# Side-chain replacements in a minibinder against a DUF4262 protein

The target was a DUF4262 domain-containing protein from Bacteroidota, and the starting design was a helical minibinder of 78 residues. All structures and binding outcomes were in silico predictions from a model of the interface, not measurements.

Target sequence: MTDEQIKEYFEKLNNNIKEYGYHVTNILESDSPGFCYSTGIYQTYKIPEIFISSLPKGLCSEIIENYVEAFKDGKEISLNEKLNFLTDRFPVYLIDVPITNLKEYVLSSIKIYGDKEFKYLQVIYPDIEGIFPNEAGYDYDQDIMGALKK

Starting design: QSITEEQYVEHYYKSRVKRYQKKYGDLSEEEVKERVKRQLDFYQPGAGEILDNINEEDVGDVAGKKLAYQYEQEMRNR

Modelled complex:
Amino acid sequence: MTDEQIKEYFEKLNNNIKEYGYHVTNILESDSPGFCYSTGIYQTYKIPEIFISSLPKGLCSEIIENYVEAFKDGKEISLNEKLNFLTDRFPVYLIDVPITNLKEYVLSSIKIYGDKEFKYLQVIYPDIEGIFPNEAGYDYDQDIMGALKK
Amino acid sequence: QSITEEQYVEHYYKSRVKRYQKKYGDLSEEEVKERVKRQLDFYQPGAGEILDNINEEDVGDVAGKKLAYQYEQEMRNR
Repeated sequence: MTDEQIKEYFEKLNNNIKEYGYHVTNILESDSPGFCYSTGIYQTYKIPEIFISSLPKGLCSEIIENYVEAFKDGKEISLNEKLNFLTDRFPVYLIDVPITNLKEYVLSSIKIYGDKEFKYLQVIYPDIEGIFPNEAGYDYDQDIMGALKK
Repeated sequence: QSITEEQYVEHYYKSRVKRYQKKYGDLSEEEVKERVKRQLDFYQPGAGEILDNINEEDVGDVAGKKLAYQYEQEMRNR
């Protein structure tokens, strides 16, 4: 809340980007689902940042770490198809997300990048029954910020 | 780093139960709690055990403070 707390927050964020290549922000659930997002992946590795809705902190960090490791060396990123290597728990999709849909979410990235271009992908994951959000019977509280393919 | 796994899990559970009680008005409180616990344990193995051992009076305020602090910082960074 204070200017000193804001300064300390961004000092930690910038230090993480310098030391580890990116920072992961976790927003706890309140009246809406919690979410997680990266800041610095685009600047460091020239691949999109990651947004994840409603997953626990540990699983988010695992998925983001594996995403960076898989694609940081310029491997083509497969969108809109199941990937089995971002976590061993279940397959996930990566979808494009327009920044305009994330304007009230990825605030640290908006601050850090300013007028510079950056991009986001969202990780789409299944419910307990293995049903994805675009399928009948899906039963979980995941916010979809981009367009799912049919 | 600043909140424990137990504090995180407890906050997520309490917040999700409250939201789901509104969303699933035809379910009892116990049915909502069971659904939320099952979902959390699925995505974070061990959450069910943590939730069986929580003291509901002591934990939620710490995680709630961290959420409010992070959200207000994000809103002020314009």

The binder's first helix lay along a target loop, where binder Arg16 and Arg19 formed salt bridges with target Glu29. On its second helix, Tyr43 nestled among target Leu55, Pro56, Leu59, Phe90, Tyr125 and Tyr140. Its fourth helix reached the target's N-terminal region and target Leu107.

Each round began from the baseline, the best design up to that point, and was compared with it. All replacements were in the binder.

## Round 1: Arg16Lys

Arg16Lys, in the first helix, ranked about level with the starting baseline. Lysine kept the salt bridge to target Glu29, added another to target Asp141, and hydrogen-bonded to target Ser54 instead of Tyr140. The pose shifted and some fourth-helix hydrogen bonds disappeared, perhaps offsetting the new contacts. Arginine stayed.

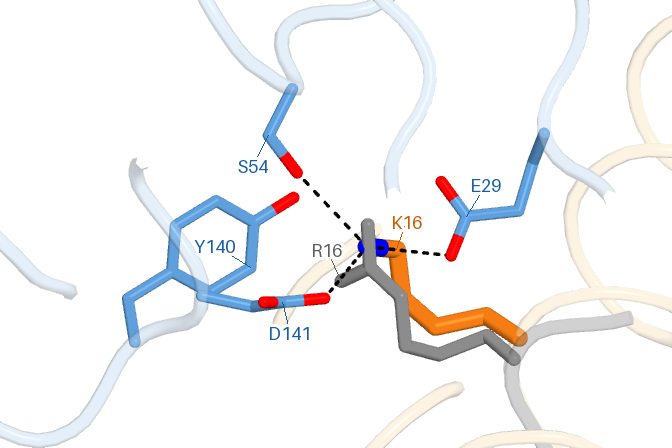
Arg16Lys, with the old side chain in gray, the new one in orange, and target Glu29, Ser54, Tyr140 and Asp141 in blue. In every panel, a dashed line is a polar contact in that particular model; the description keeps to bonds found in a majority of the models.

## Round 2: Tyr43Ile and Glu74Thr

Together, Tyr43Ile and Glu74Thr produced a large predicted loss and were dropped. Binder Tyr43 had filled a hydrophobic patch, while Glu74 on the fourth helix had hydrogen-bonded to target Tyr9, Tyr37 and Ser108. The variant could not be placed reliably, so its contacts were unknown, and the loss could not be assigned to either replacement alone.

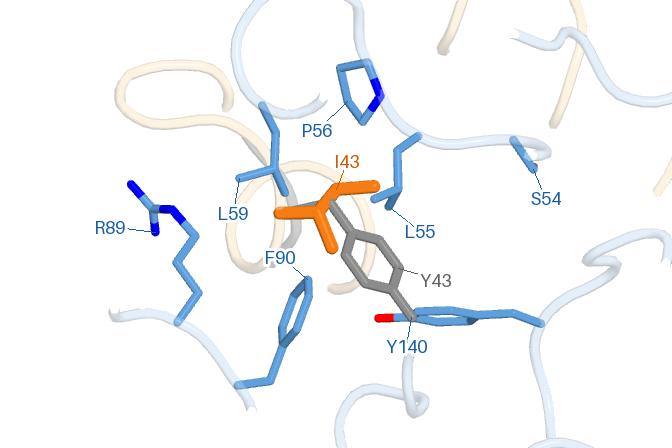
Tyr43Ile with target residues including Leu55, Pro56, Phe90 and Tyr140.

## Round 3: Gln70Leu

Gln70Leu left the ranking essentially unchanged and was not kept. This fourth-helix glutamine had only grazed target Asn26, and in the shifted pose leucine merely brushed target Met1. A hydrophobic side chain probably had little surface to bury here.

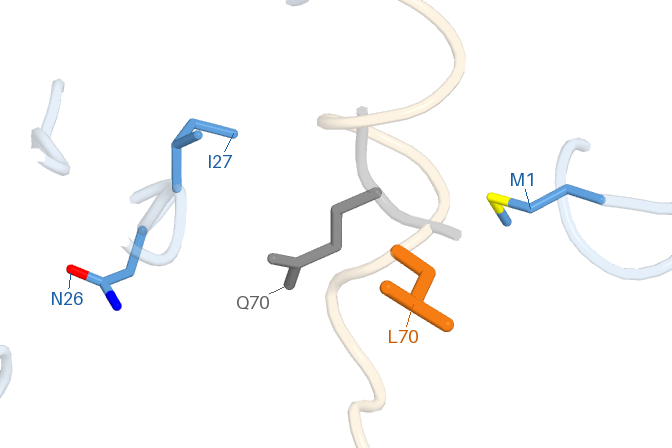
Gln70Leu with target Met1, Asn26 and Ile27.

## Round 4: Glu72Asp

With Glu72Asp, the design was predicted to bind about as well as the baseline, which stood. Glutamate had rested against target Met1, whereas the shorter aspartate met target Ile27 and hydrogen-bonded to target Tyr37 and Ser108. Binder Glu74 lost bonds to those same two residues, suggesting that the fourth helix had mostly redistributed its contacts.

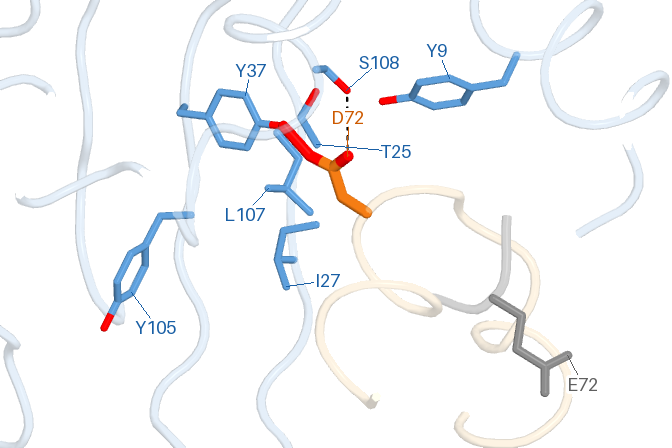
Glu72Asp, with the old binder laid onto the new pose, near target Ile27, Tyr37 and Ser108.

## Round 5: Leu67Glu

Leu67Glu brought neither a predicted gain nor a loss, and leucine was retained. The fourth-helix contact with target Leu28 vanished as the pose shifted, and glutamate found no lasting partner. That hydrophobic contact therefore seemed dispensable.

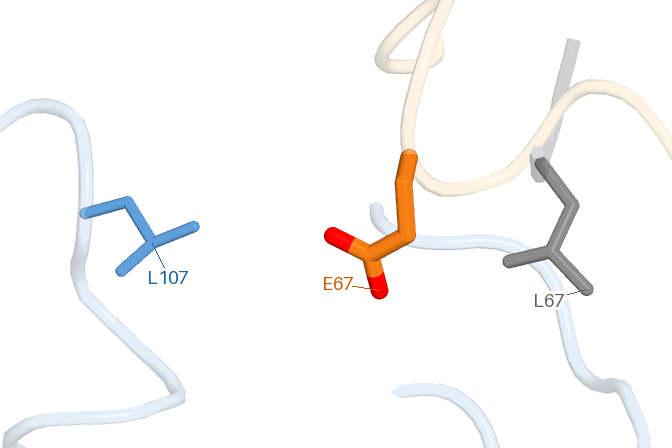
Leu67Glu and target Leu107, with the old binder superimposed on the new pose.

## Round 6: Gln39Glu and Glu72His

The pair Gln39Glu and Glu72His ranked better and became the baseline. On the second helix, glutamate stayed against target Tyr140 but lacked glutamine's hydrogen bond to the backbone of target Asp139. On the fourth, histidine exchanged the old contact with target Met1 for target Ile27, Phe35 and Leu107.

A ring plausibly suited that nonpolar surface better than a carboxylate did. However, neither replacement was tested alone, and the pose also moved, bringing binder Lys66 onto target Leu28 and binder Leu67 onto target Met1 and Gln5.

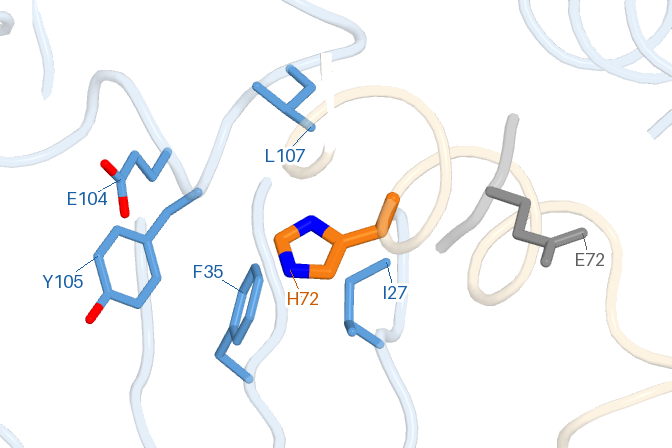
Glu72His, with the old binder overlaid on the new pose, beside target Ile27, Phe35 and Leu107.

## Round 7: Tyr43Met

The Tyr43Met variant was predicted to bind worse and was set aside. Methionine reached most of the same hydrophobic patch, but lost contact with target Ile128 and the hydrogen bond to the backbone of target Pro126. The site appeared to favor tyrosine's broad ring and hydroxyl over a flexible nonpolar chain.

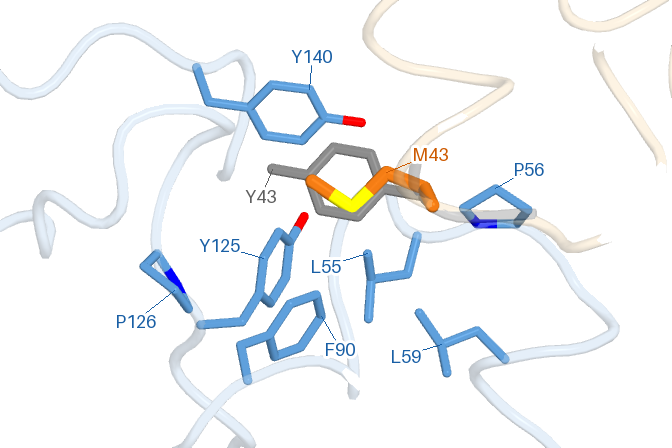
Tyr43Met among target Leu55, Pro56, Phe90, Tyr125, Pro126 and Tyr140.

## Round 8: Arg16Asp

Arg16Asp ranked worse, so arginine remained. It had paired with target Glu29 and hydrogen-bonded to target Ser54 and Tyr140. Aspartate gave up those interactions and placed a negative charge close to the same glutamate, making repulsion a likely contributor.

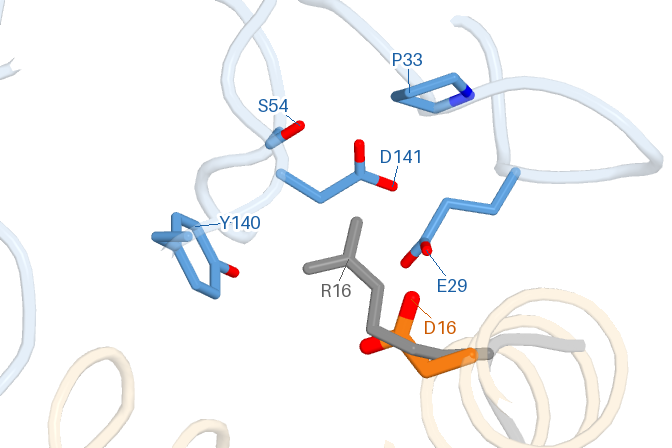
Arg16Asp with target Glu29, Pro33, Ser54, Tyr140 and Asp141.

## Round 9: Lys66Asp

Lys66Asp gave a predicted gain and was carried forward. In the loop before the fourth helix, both side chains lay against target Leu28, so the direct contact did not explain the result. Binder His72 gained a contact with target Tyr105. Aspartate often stabilizes the start of a helix and may have helped seat this one.

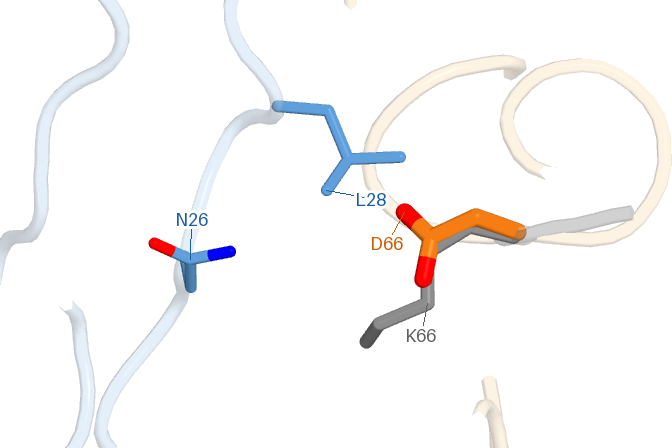
Lys66Asp beside target Asn26 and Leu28.

## Round 10: Tyr43Ile

On its own, Tyr43Ile ranked worse than the baseline and was discarded. Isoleucine touched only target Leu55 and Pro56, losing target Phe90, Tyr125, Ile128 and Tyr140 along with the bond to the target Pro126 backbone. As with methionine, the missing ring and hydroxyl were the probable cause. The loss was smaller than in round 2, although the baselines differed.

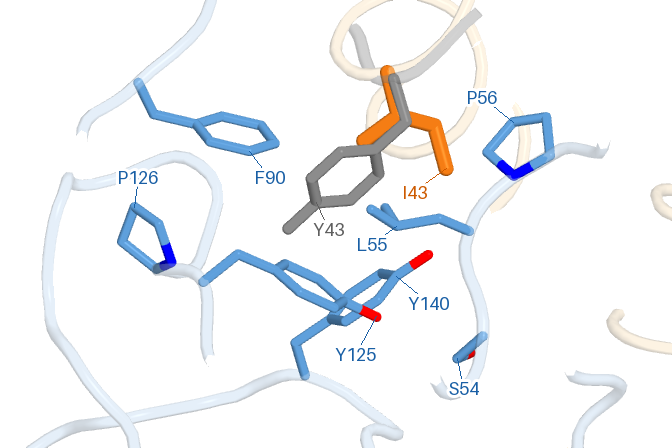
Tyr43Ile with target Leu55, Pro56, Phe90, Tyr125, Pro126 and Tyr140.

## Round 11: Leu40Met

Predicted binding held steady with Leu40Met, which was not adopted. Leucine on the second helix had leaned on target Pro56, whereas methionine made no consistent target contact. The leucine's contribution was apparently minor.

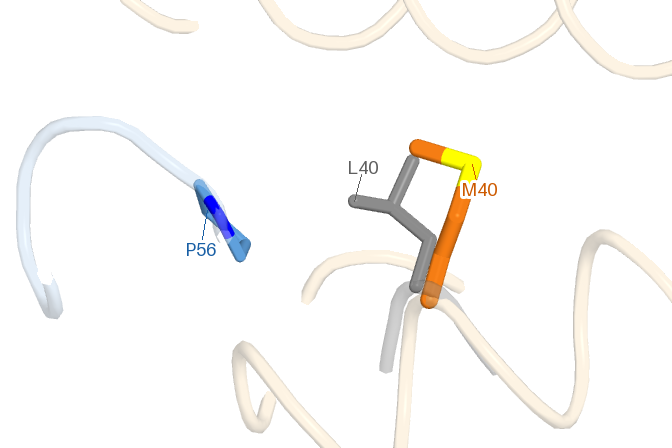
Leu40Met and target Pro56.

## Round 12: Phe42Tyr

Phe42Tyr ranked alongside the baseline, and phenylalanine stayed. Both rings sat against target Phe90 and Ile128, and the backbone hydrogen bond to target Arg89 persisted. The added hydroxyl found no target partner, which may explain why this second-helix position accepted either residue.

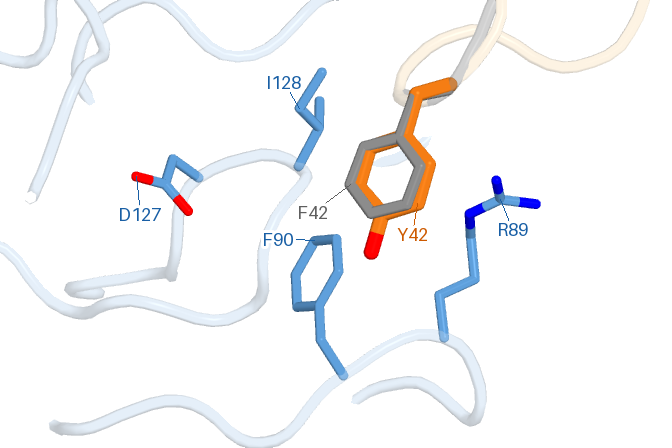
Phe42Tyr near target Arg89, Phe90, Asp127 and Ile128.

## Round 13: Asp66His

Asp66His led to a predicted loss, leaving aspartate in place. Histidine still touched target Leu28, but binder Arg16 and Phe42 lost their backbone hydrogen bonds to target Glu29 and Arg89, respectively. With aspartate ranking above both lysine and histidine, an indirect effect on loop shape or charge seemed more likely than better local packing.

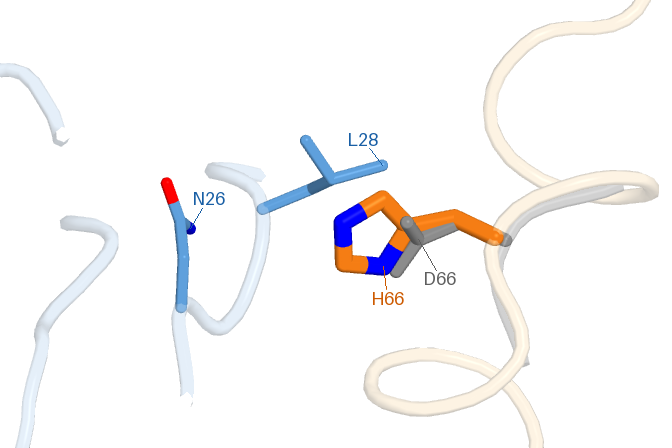
Asp66His beside target Asn26 and Leu28.

## Round 14: Gln44Met

Gln44Met made no appreciable difference to the ranking and was left behind. In the loop after the second helix, either side chain rested on target Pro56, although binder Leu40 lost its contact with that proline in the variant. Extra hydrophobicity seemed to offer no net advantage.

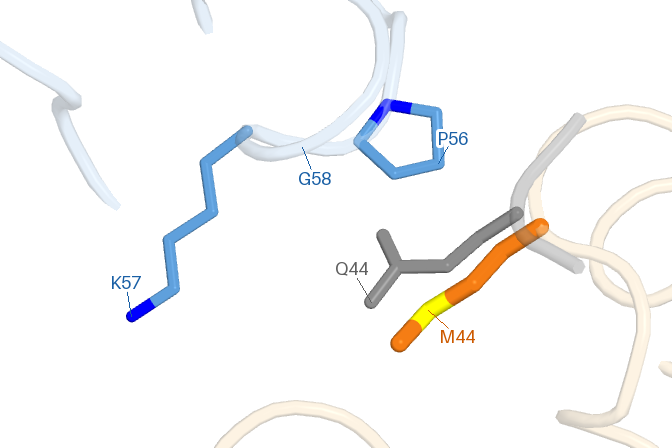
Gln44Met with target Pro56, Lys57 and Gly58.

## Round 15: Tyr12Arg

The Tyr12Arg design was predicted to bind better and became the baseline. Like tyrosine, this first-helix arginine touched target Pro56 and bonded to the backbone of target Ser54, but it traded a hydrogen bond to target Tyr140 for a salt bridge with target Glu29. Binder Arg19 also gained bonds to the backbone of target Ser30 and Ser32. The contacts alone could not separate an effect of charge from a better fit once the ring was gone.

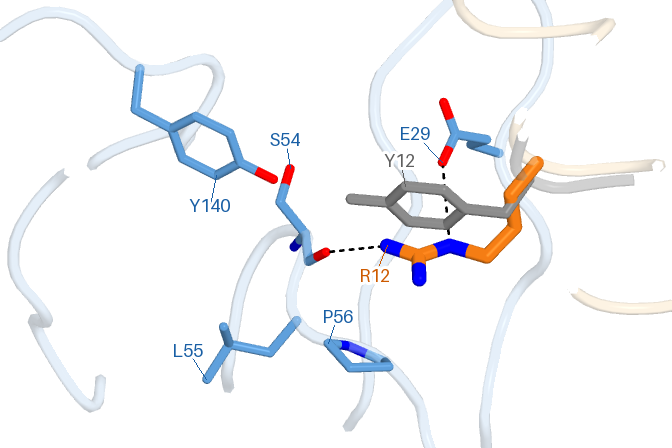
Tyr12Arg among target Glu29, Ser54, Leu55, Pro56 and Tyr140.

## Round 16: Leu67Lys

Leu67Lys ranked about the same and was not retained. Leucine by now lay against target Met1, Gln5, Glu8 and Tyr9, while lysine only skimmed the methionine and tyrosine. As in round 5, a charged residue was tolerated despite the reduced packing.

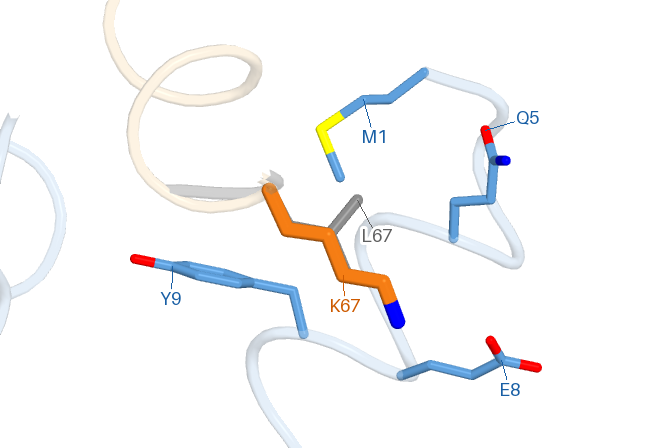
Leu67Lys with target Met1, Gln5, Glu8 and Tyr9.

## Round 17: Leu67Val

With Leu67Val, predicted binding was effectively unchanged, and the baseline stood. Of leucine's partners, the smaller valine kept only target Tyr9. Together with the glutamate and lysine variants, this suggested that the position mattered less than its contacts implied.

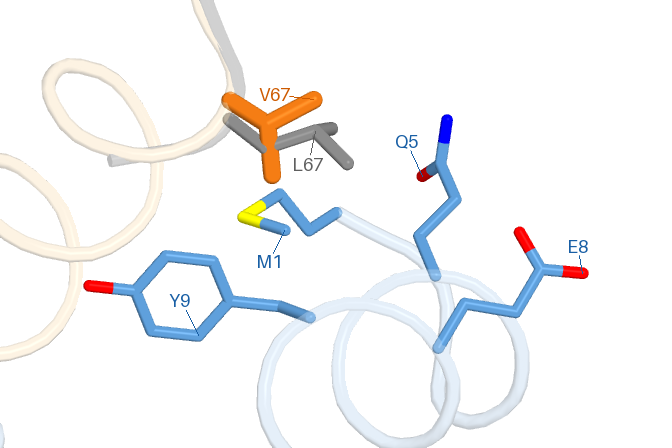
Leu67Val with target Met1, Gln5, Glu8 and Tyr9.

## Round 18: Arg12Glu

Arg12Glu ranked on a par with the baseline, so arginine was kept. Glutamate lost the salt bridge and sat near the like charge of target Glu29, yet hydrogen-bonded to that residue's backbone. Binder Ser15, Arg16 and Gln44 gained bonds to the target backbone, possibly compensating. This tolerance of charge reversal argued against crediting round 15 to the salt bridge alone.

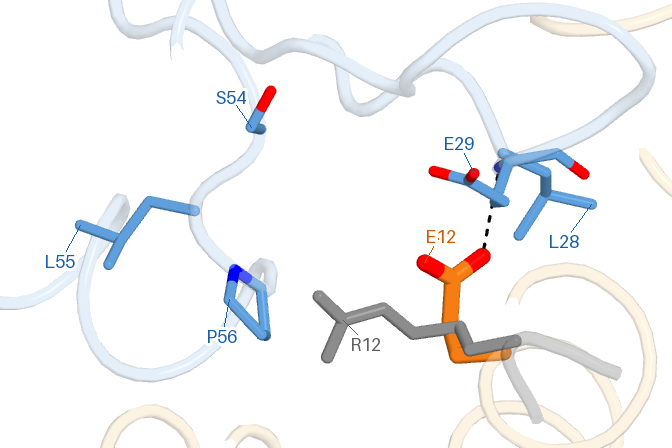
Arg12Glu near target Leu28, Glu29, Ser54, Leu55 and Pro56.

## Round 19: Arg16Met

Arg16Met was neutral in the ranking and was not carried forward. Methionine lay against target Tyr140, giving up arginine's hydrogen bond to it and the salt bridge with target Glu29. A positive charge thus seemed unnecessary here, at least with binder Arg12 nearby. Of the side chains tried at this position, the long ones were tolerated and only the short, acidic aspartate ranked worse.

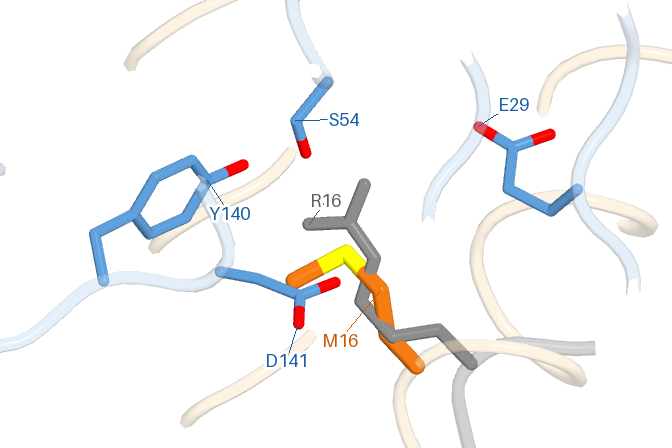
Arg16Met with target Glu29, Ser54, Tyr140 and Asp141.

## The final design

The best design overall was the baseline set in round 15, carrying Tyr12Arg, Gln39Glu, Lys66Asp and Glu72His. It ranked far better than the start, and its interface was predicted with confidence.

Final sequence: QSITEEQYVEHRYKSRVKRYQKKYGDLSEEEVKERVKRELDFYQPGAGEILDNINEEDVGDVAGKDLAYQYHQEMRNR

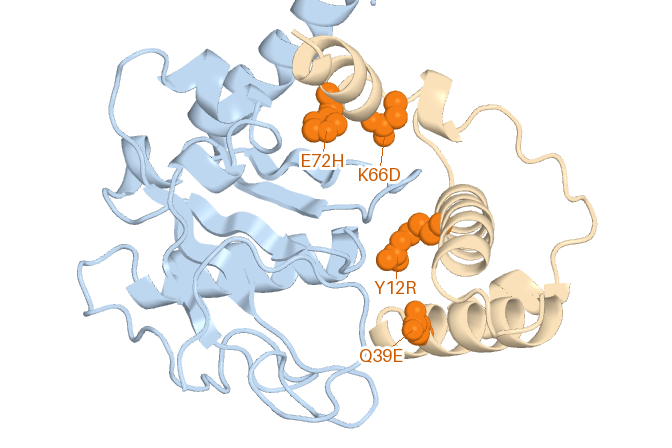
The whole final complex, with the target in pale blue, the binder in pale orange and the side chains that differ from the start as orange spheres.

## What this target wants from a binder

The predictions favored tyrosine at binder position 43, with its ring among target Leu55, Pro56, Phe90, Tyr125 and Tyr140 and its hydroxyl bonded to the target Pro126 backbone. At binder position 42, either phenylalanine or tyrosine served against target Phe90 and Ile128.

Near target Glu29, they favored long, flexible side chains without demanding a positive charge: arginine or glutamate at binder position 12, and arginine, lysine or methionine at 16. Binder Arg19 bridged target Glu29 and Asp141, but was never varied.

Around the fourth helix, they favored aspartate at binder position 66. Binder His72, facing target Ile27, Phe35, Tyr105 and Leu107, was favored jointly with Glu39 on the second helix. Binder positions 40, 44, 67 and 70 were indifferent to the replacements tried.

The binder choices to avoid, on these predictions, were methionine or isoleucine at 43, especially isoleucine combined with Glu74Thr, as well as aspartate at 16, lysine or histidine at 66, and a return to tyrosine at 12.